Target, a nitroreductase from Actinomycetes: MAFADTTADMGVLDVMGSARAMRWFRPDPVPWPLLEKVLWAATRATNPNNLQPWDFIVVQDAEVRARLGGLIATLTSGRPSPVSPEIDPTTRRTYTGGLHLIEHFGEVPVMVFICGTRLVRAGSDRMDPMYSAVYAAAQNLLVAARTVGLGAAFTTLHERVEPEVRAVLRIPDDRFLGVTMPIGWPAVPFGPLTRKPLDEVVHHDRW

Starting design, a 73-residue minibinder: DDFDPNEVVDDAFVEEAATFFEKGGLDDADLIWEDMKDENFGRKTRLAVLRRLDRRARAAGRPTNFGEALRRR

Predicted structure:
């Protein structure tokens, strides 16, 4: 397997520093034991009162993947491109991986849809804590995928086609759909993440 | 630009990537090269994609700078 790069000897910070969003995947199937390990890691996420307000729909079946891929692909089909021909070339390049993923989503070997409960704490109707748990699980999943040589991406590509996605997956009305994650063997190497210097985002004691 | 002498070029991936860039309509080899670098394609793979794009463009009679760009690399 190309790019089957295990990180058994890497510290967690090195894993986090190389776990870039993957938008180019090999078609090779992913063994369930690797998926199970990555899903286990997702459920290690912090969450309010240990309510564990998440459910994971793991899609591997080719026909279901093709249906979902077809829905995702409509994000660029029959509508104006989000990348105008008049956008400068540097800005256009920032969309390349996302456009590829959208057009080829049905070819990704695994998709994980992370749902959360709409139940809230007594005396509150705030959903922020439920979404935060789902997002924390998704980030754990992405980091864990890196450790076993898999790539993943945190996306909300379902949003504009959510009714159709929910119908395909039979998601109950009392659950929200928070994250859509493609998962597979990377077709390009992992690499460093580009981030702002810490002194631009870290504030000591006050703003 | 990192060069890996052990890089394995996957012909199926090259074909897919060439199709993707061709459908995108971008005909400037330097811009495609930078896109591939931003997507972390290895150098041998980037060259292979440009060679495929050059071959397709010439077969279709399209004027591009792919051949010239390849000679510079």
């Amino acid at each position: 397997m190309a790019f089957a790069d295990t990180t058994a000897d890497m510290g967690v910070l090195d894993v986090m520093g190389s776990a870039r969003a993957m938008r180019w995947f090999r078609p090779d199937p992913v063994p369930w034991p690797l998926l199970e390990k990555v899903l286990w890691a997702a459920t290690r996420a912090t969450n309010p009162n240990n309510l564990q307000p998440w459910d994971f729909i793991v899609v591997q079946d080719a026909e279901v993947r093709a249906r979902l891929g077809g829905l995702i692909a409509t994000l660029t089909s029959g509508r104006p491109s989000p990348v105008s021909p008049e956008i400068d070339p540097t800005t256009r390049r920032t969309y390349t991986g996302g456009l590829h993923l959208i057009e080829h989503f049905g070819e990704v070997p695994v998709m994980v849809f992370i749902c959360g409960t709409r139940l809230v704490r007594a005396g509150s109707d705030r959903m922020d804590p439920m979404y935060s748990a789902v997002y924390a699980a998704a980030q754990n999943l992405l980091v864990a995928a890196r450790t076993v040589g898999l790539g993943a991406a945190f996306t909300t590509l379902h949003e504009r086609v959510e009714p159709e996605v929910r119908a395909v997956l039979r998601i109950p009305d009392d659950r929200f759909l928070g994250v859509t994650m493609p998962i597979g063997w990377p077709a390009v190497p992992f690499g460093p993440l580009t981030r702002k210097p810490l002194d631009e985002v870290v504030h000591h004691d006050r703003w | 630009d990192d060069f890996d002498p052990n890089e394995v070029v996957d012909d199926a991936f090259v074909e897919e990537a060439a199709t993707f860039f061709e459908k995108g309509g971008l005909d400037d080899a330097d811009l495609i090269w930078e896109d591939m670098k931003d997507e972390n394609f290895g150098r041998k793979t980037r060259l292979a994609v440009l060679r495929r794009l050059d071959r397709r463009a010439r077969a279709a009679g399209r004027p591009t700078n792919f051949g010239e760009a390849l000679r510079r690399r």

The target site combines a helical stretch, which includes Arg92, Arg93, Thr96, His100 and His104, with loops bearing Trp24 and Ala187 to Gly191. The binder meets it with helices 1 and 2 and the adjoining loops. All structures and changes in binding described here are computed, and none has been checked by experiment. Each round mutates the best design so far, called the template.

Round 1, p.Phe13Leu/p.Arg51Glu, scores above the starting design and becomes the template. In helix 1, leucine rests against target Trp24 and Ala187 as phenylalanine did, so a ring appears unnecessary here. Position 51, in helix 3, has no lasting target contact before or after. Binder Ala17 gains contact with target Trp24, while binder Leu31 leaves target Pro89 and binder Glu39 loses its hydrogen bond to the target's Gly97 backbone. These shifts do not clearly explain the gain.

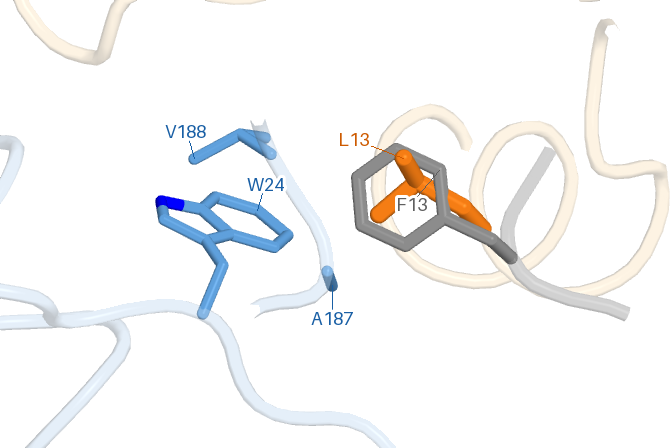
The p.Phe13Leu mutation beside target Trp24, Ala187 and Val188, with the old side chain gray, the new one orange and target residues blue. Each close-up shows one of several predicted models, with close polar atoms joined by dashes; a bond that most other predictions lack is treated as absent in the text.

In round 2, p.Glu16His/p.Asp35Leu is predicted to boost binding, and both mutations are kept. In helix 1, Glu16 hydrogen-bonds to target His100 and His104 but lies near the target's negative Glu107. Histidine keeps the His100 bond and lies against both histidines and target Trp24. In helix 2, Leu35 trades a salt bridge with target Arg92 for packing against target Arg93, and binder Glu39 regains its backbone bond. Relief of charge repulsion and new nonpolar contact may both contribute.

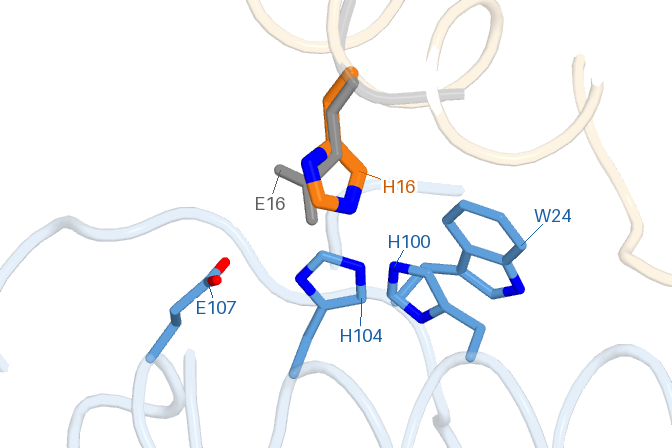
The p.Glu16His mutation among target Trp24, His100, His104 and Glu107.

Round 3, p.His16Tyr/p.Phe20Ile, scores far below the template. The variant cannot be placed reliably, so only the old contacts offer clues. Binder Phe20, in helix 1, nestles among target Trp24, Val83, Thr96, Leu99 and His100. A shorter, branched isoleucine may underfill that space, and tyrosine may be too large to replace His16.

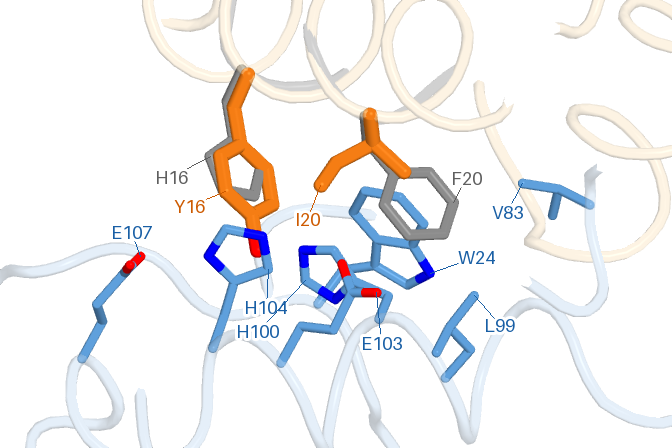
The p.His16Tyr/p.Phe20Ile pair overlaid on the template's pose, near target Trp24, Leu99, His100 and His104.

The calculation strongly disfavors round 4, p.His16Asn/p.Leu26Ile/p.Phe41Tyr, and yields no dependable complex. In the template's loops, Leu26 touches target Val83 and Arg92, and Phe41 touches target Trp24 and Val188. Altered branching or an added hydroxyl could disturb that packing, but the loss of the His16 ring is equally suspect.

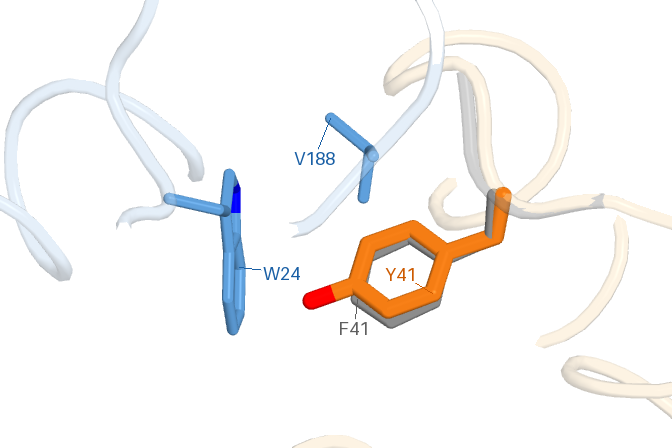
The p.Phe41Tyr mutation overlaid on the template's pose, with target Trp24 and Val188.

With p.Leu31Phe/p.Glu34Arg/p.Glu39Lys, round 5 is predicted to bind far more weakly, and its placement is uncertain. All three positions lie in helix 2, where Leu31 meets target Arg92 and Glu34 grazes target Arg93. Binder Glu39 hydrogen-bonds to target Trp24 and the Gly97 backbone, an acceptor role that lysine cannot fill. Bringing positive charge toward an arginine-rich surface probably adds a penalty.

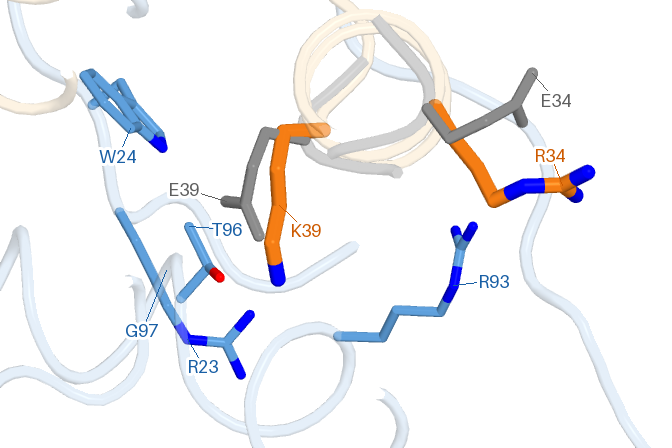
The p.Glu34Arg/p.Glu39Lys pair overlaid on the template's pose, near target Arg23, Trp24, Arg93 and Gly97.

Round 6, p.Phe20Leu/p.Asp38Trp, is predicted to diminish binding greatly, with no trustworthy bound arrangement. Leucine stays hydrophobic but lacks the broad face of Phe20. In helix 2, tryptophan adds bulk and removes the charge that pairs Asp38 with target Arg93. Either change could account for the result.

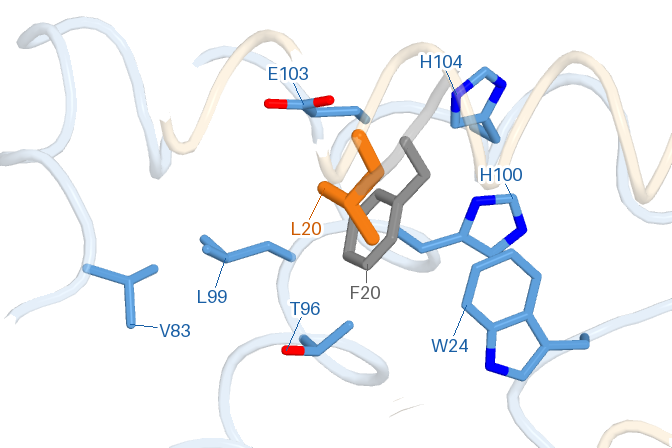
The p.Phe20Leu mutation among target Trp24, Val83, Thr96, Leu99 and His100.

In round 7, p.Asp38Glu/p.Asn40Thr scores below the template. The longer Glu38 makes its salt bridge with target Arg92 instead of Arg93. Binder loop residue Asn40 hydrogen-bonds to the target backbone at Pro189 and Phe190, whereas threonine keeps only the Pro189 bond and touches target Gly191. Binder Leu35 gains packing too, so precise polar geometry may matter more here than added contact.

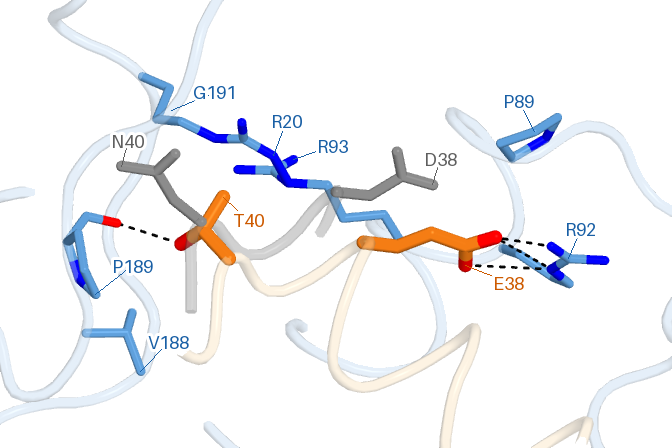
The p.Asp38Glu/p.Asn40Thr pair with target Arg92, Arg93, Pro189 and Gly191.

Round 8, p.His16Lys/p.Lys23Pro/p.Leu35Asp, is heavily disfavored by the calculation. Lys16 forms a salt bridge with target Glu107, as does Asp35 with target Arg92, but the bridge from binder Lys23 to target Glu103 disappears. Proline also lacks a backbone amide hydrogen and may strain helix 1. New salt bridges evidently do not guarantee a better prediction.

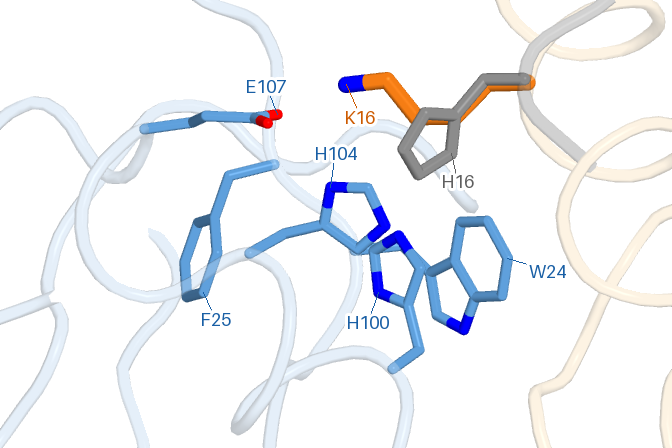
The p.His16Lys mutation near target Trp24, His100, His104 and Glu107.

Round 9, p.His16Tyr/p.Asn40Val, is predicted to bind much more weakly, and the variant finds no convincing position on the target. Valine's side chain cannot reproduce the hydrogen bonds from Asn40 to the target backbone. Tyrosine may again fit poorly beside target His100 and His104, though neither round containing it isolates its effect.

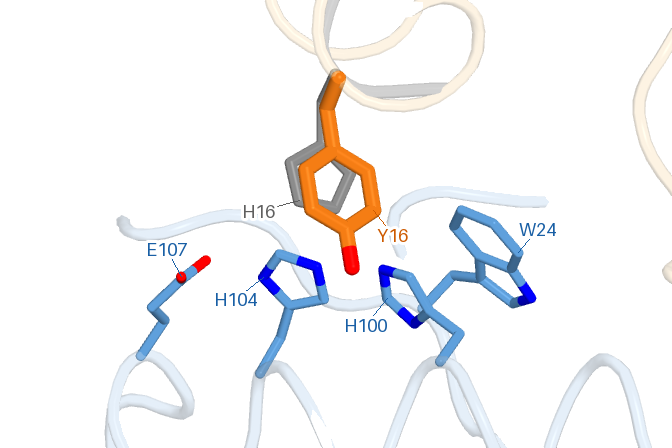
The p.His16Tyr mutation overlaid on the template's pose, beside target His100, His104 and Glu107.

In round 10, p.His16Glu/p.Leu31Ala/p.Leu35Asp is predicted to diminish binding. Glu16 again sits near target Glu107, and the small Ala31 scarcely reaches target Arg92. Asp35 recovers its bridge to that arginine, but binder Glu39 loses contact with target Thr96 and Gly97, as it also does in round 8. Since two of these mutations undo round 2, the result is consistent with that earlier gain.

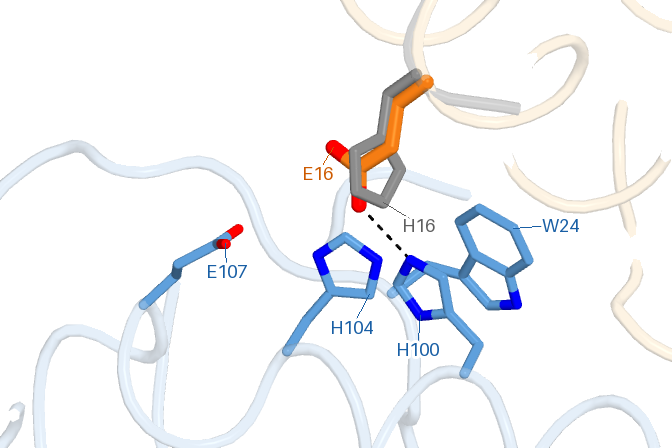
The p.His16Glu mutation with target Trp24, His100, His104 and Glu107.

Round 11, p.Gly25Ala/p.Glu34Val, scores far below the template and cannot be positioned with confidence. Binder Gly25 only brushes target Pro85, and Glu34 is similarly peripheral, so contacts do not explain the loss. The binder's own shape might: glycine permits loop conformations that alanine resists, and valine is a poor helix former.

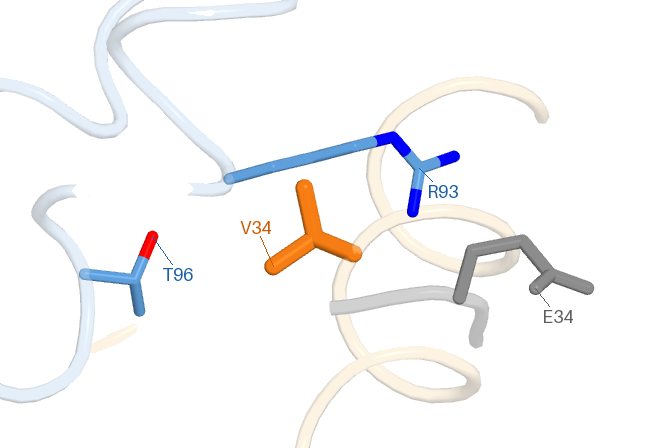
The p.Glu34Val mutation overlaid on the template's pose, near target Arg93 and Thr96.

Round 12, p.Ala17Val/p.Gly24Gln/p.Leu31Glu, is predicted to bind more tightly and becomes the template. In helix 1, Ala17 and Gly24 hardly reach the target. Val17 now presses against target Trp24, while Gln24 hydrogen-bonds to target Ser81 and lies against target Val83. Glu31 preserves leucine's packing with target Arg92 and adds a salt bridge. Each mutation adds a plausible interaction, so none can take sole credit.

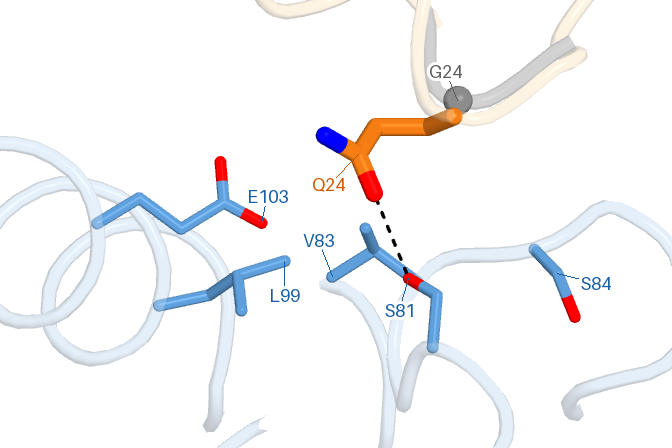
The p.Gly24Gln mutation near target Ser81, Val83, Leu99 and Glu103.

The calculation disfavors round 13, p.Lys23Glu/p.Glu31Leu/p.Leu35Asp, relative to this new template. Reversing the charge at position 23 removes the bridge to target Glu103, and binder Gln24 switches its hydrogen bond from target Ser81 to that glutamate. Asp35 takes over the bridge to target Arg92 from position 31, at the cost of leucine's packing against target Arg92 and Arg93. The acid may therefore be better placed at 31, although the change at 23 clouds the comparison.

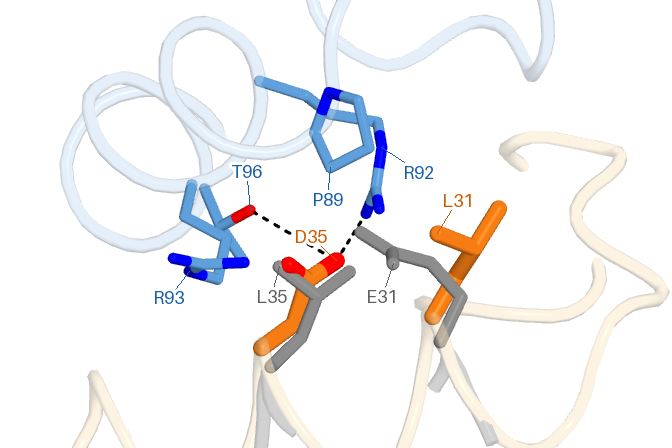
The p.Glu31Leu/p.Leu35Asp pair facing target Pro89, Arg92, Arg93 and Thr96.

In round 14, p.His16Asn/p.Glu31Gln is predicted to diminish binding sharply. Asn16 makes no stable contact, giving up histidine's hold on target His100 and His104. Gln31 resembles glutamate in size but is neutral, and it only skims target Arg92. Both positions lose interactions with nothing gained elsewhere, which probably explains the large drop.

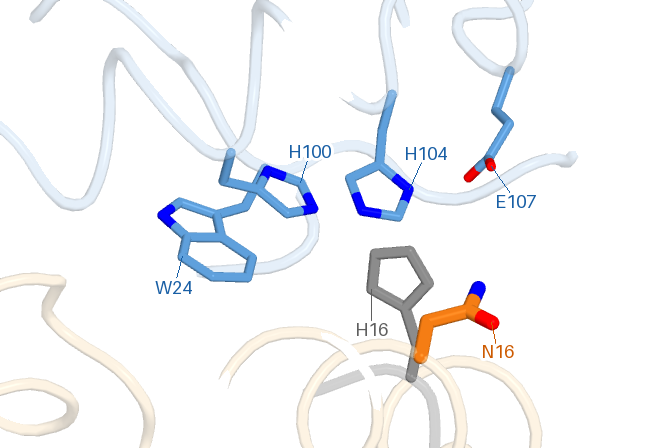
The p.His16Asn mutation beside target Trp24, His100, His104 and Glu107.

Round 15, p.His16Asn/p.Gln24Ile/p.Glu31Asp, also scores far below the template. Asn16 is again disengaged, and Ile24 exchanges the hydrogen bond to target Ser81 for contact with target Pro82. Asp31 retains the bridge to target Arg92, so that pairing is not enough to rescue the variant. Suspicion of Asn16 grows, though it is never tested alone.

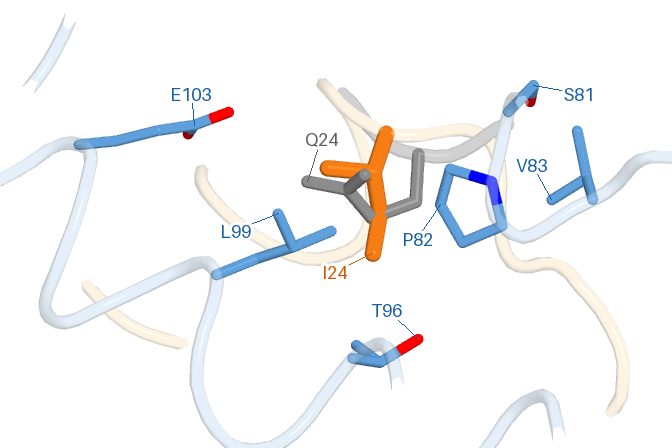
The p.Gln24Ile mutation near target Ser81, Pro82 and Val83.

Round 16, p.Lys23Asn/p.Gln24Tyr/p.Asn40Tyr, is predicted to bind more weakly. Tyr24 covers target Val83 and Leu99 and hydrogen-bonds to target Glu103, while Tyr40 leans on target Arg20, Gly191 and Pro192. However, the salt bridge from binder Lys23 is gone, as are the hydrogen bonds to target Ser81 and Pro189. The added aromatic packing apparently fails to repay these losses.

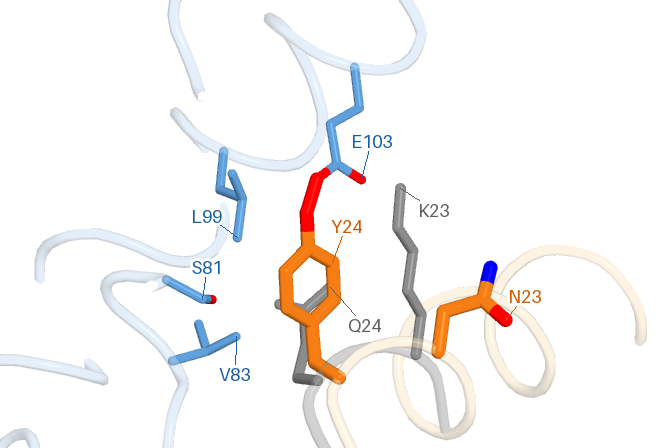
The p.Lys23Asn/p.Gln24Tyr pair with target Ser81, Val83, Leu99 and Glu103.

The best design overall is the template from round 12, which scores far above the start. It carries p.Phe13Leu/p.Glu16His/p.Ala17Val/p.Gly24Gln/p.Leu31Glu/p.Asp35Leu/p.Arg51Glu.

Final design: DDFDPNEVVDDALVEHVATFFEKQGLDDADEIWELMKDENFGRKTRLAVLERLDRRARAAGRPTNFGEALRRR

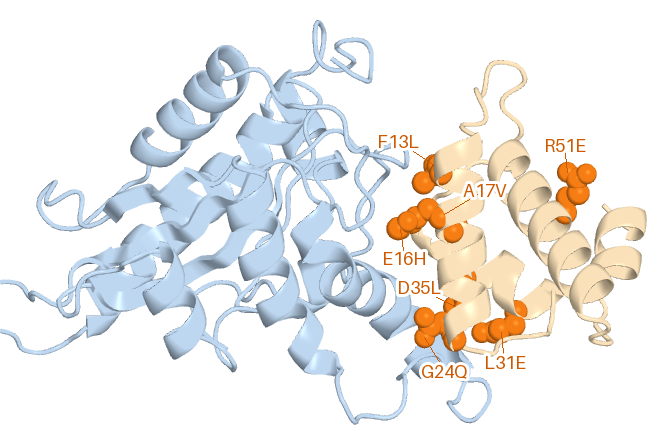
The whole final complex, with the target pale blue, the binder pale orange and side chains that differ from the start as orange spheres.

Against this target, the predictions favor a hydrophobic center, with binder Val17, Phe20 and Phe41 around target Trp24, flanked by binder Leu13 against target Ala187 and binder Phe21 against target Thr96. At binder position 16 they favor histidine, whose compact ring can hydrogen-bond to target His100 while touching target His104. Facing target Arg92 and Arg93, the preferred binder pattern is Glu31 and Asp38 for salt bridges, with nonpolar Leu35 between them.

The favored design also matches polar groups to specific partners. Binder Asp10 and Lys23 pair with target Arg26 and Glu103 respectively, and the amides of binder Gln24 and Asn40 reach target Ser81 and the Pro189 backbone. Binder Glu39 hydrogen-bonds to target Trp24 and the Gly97 backbone.

Because every round combines mutations, the cautions are inferences. The predictions argue against replacing binder His16 or Phe20, returning aspartate to position 35, making helix 2 more positive, or risking the backbone with proline at 23 or the loss of Gly25. They favor extending small side chains toward nearby partners while keeping the surrounding hydrogen bonds and charge pairs.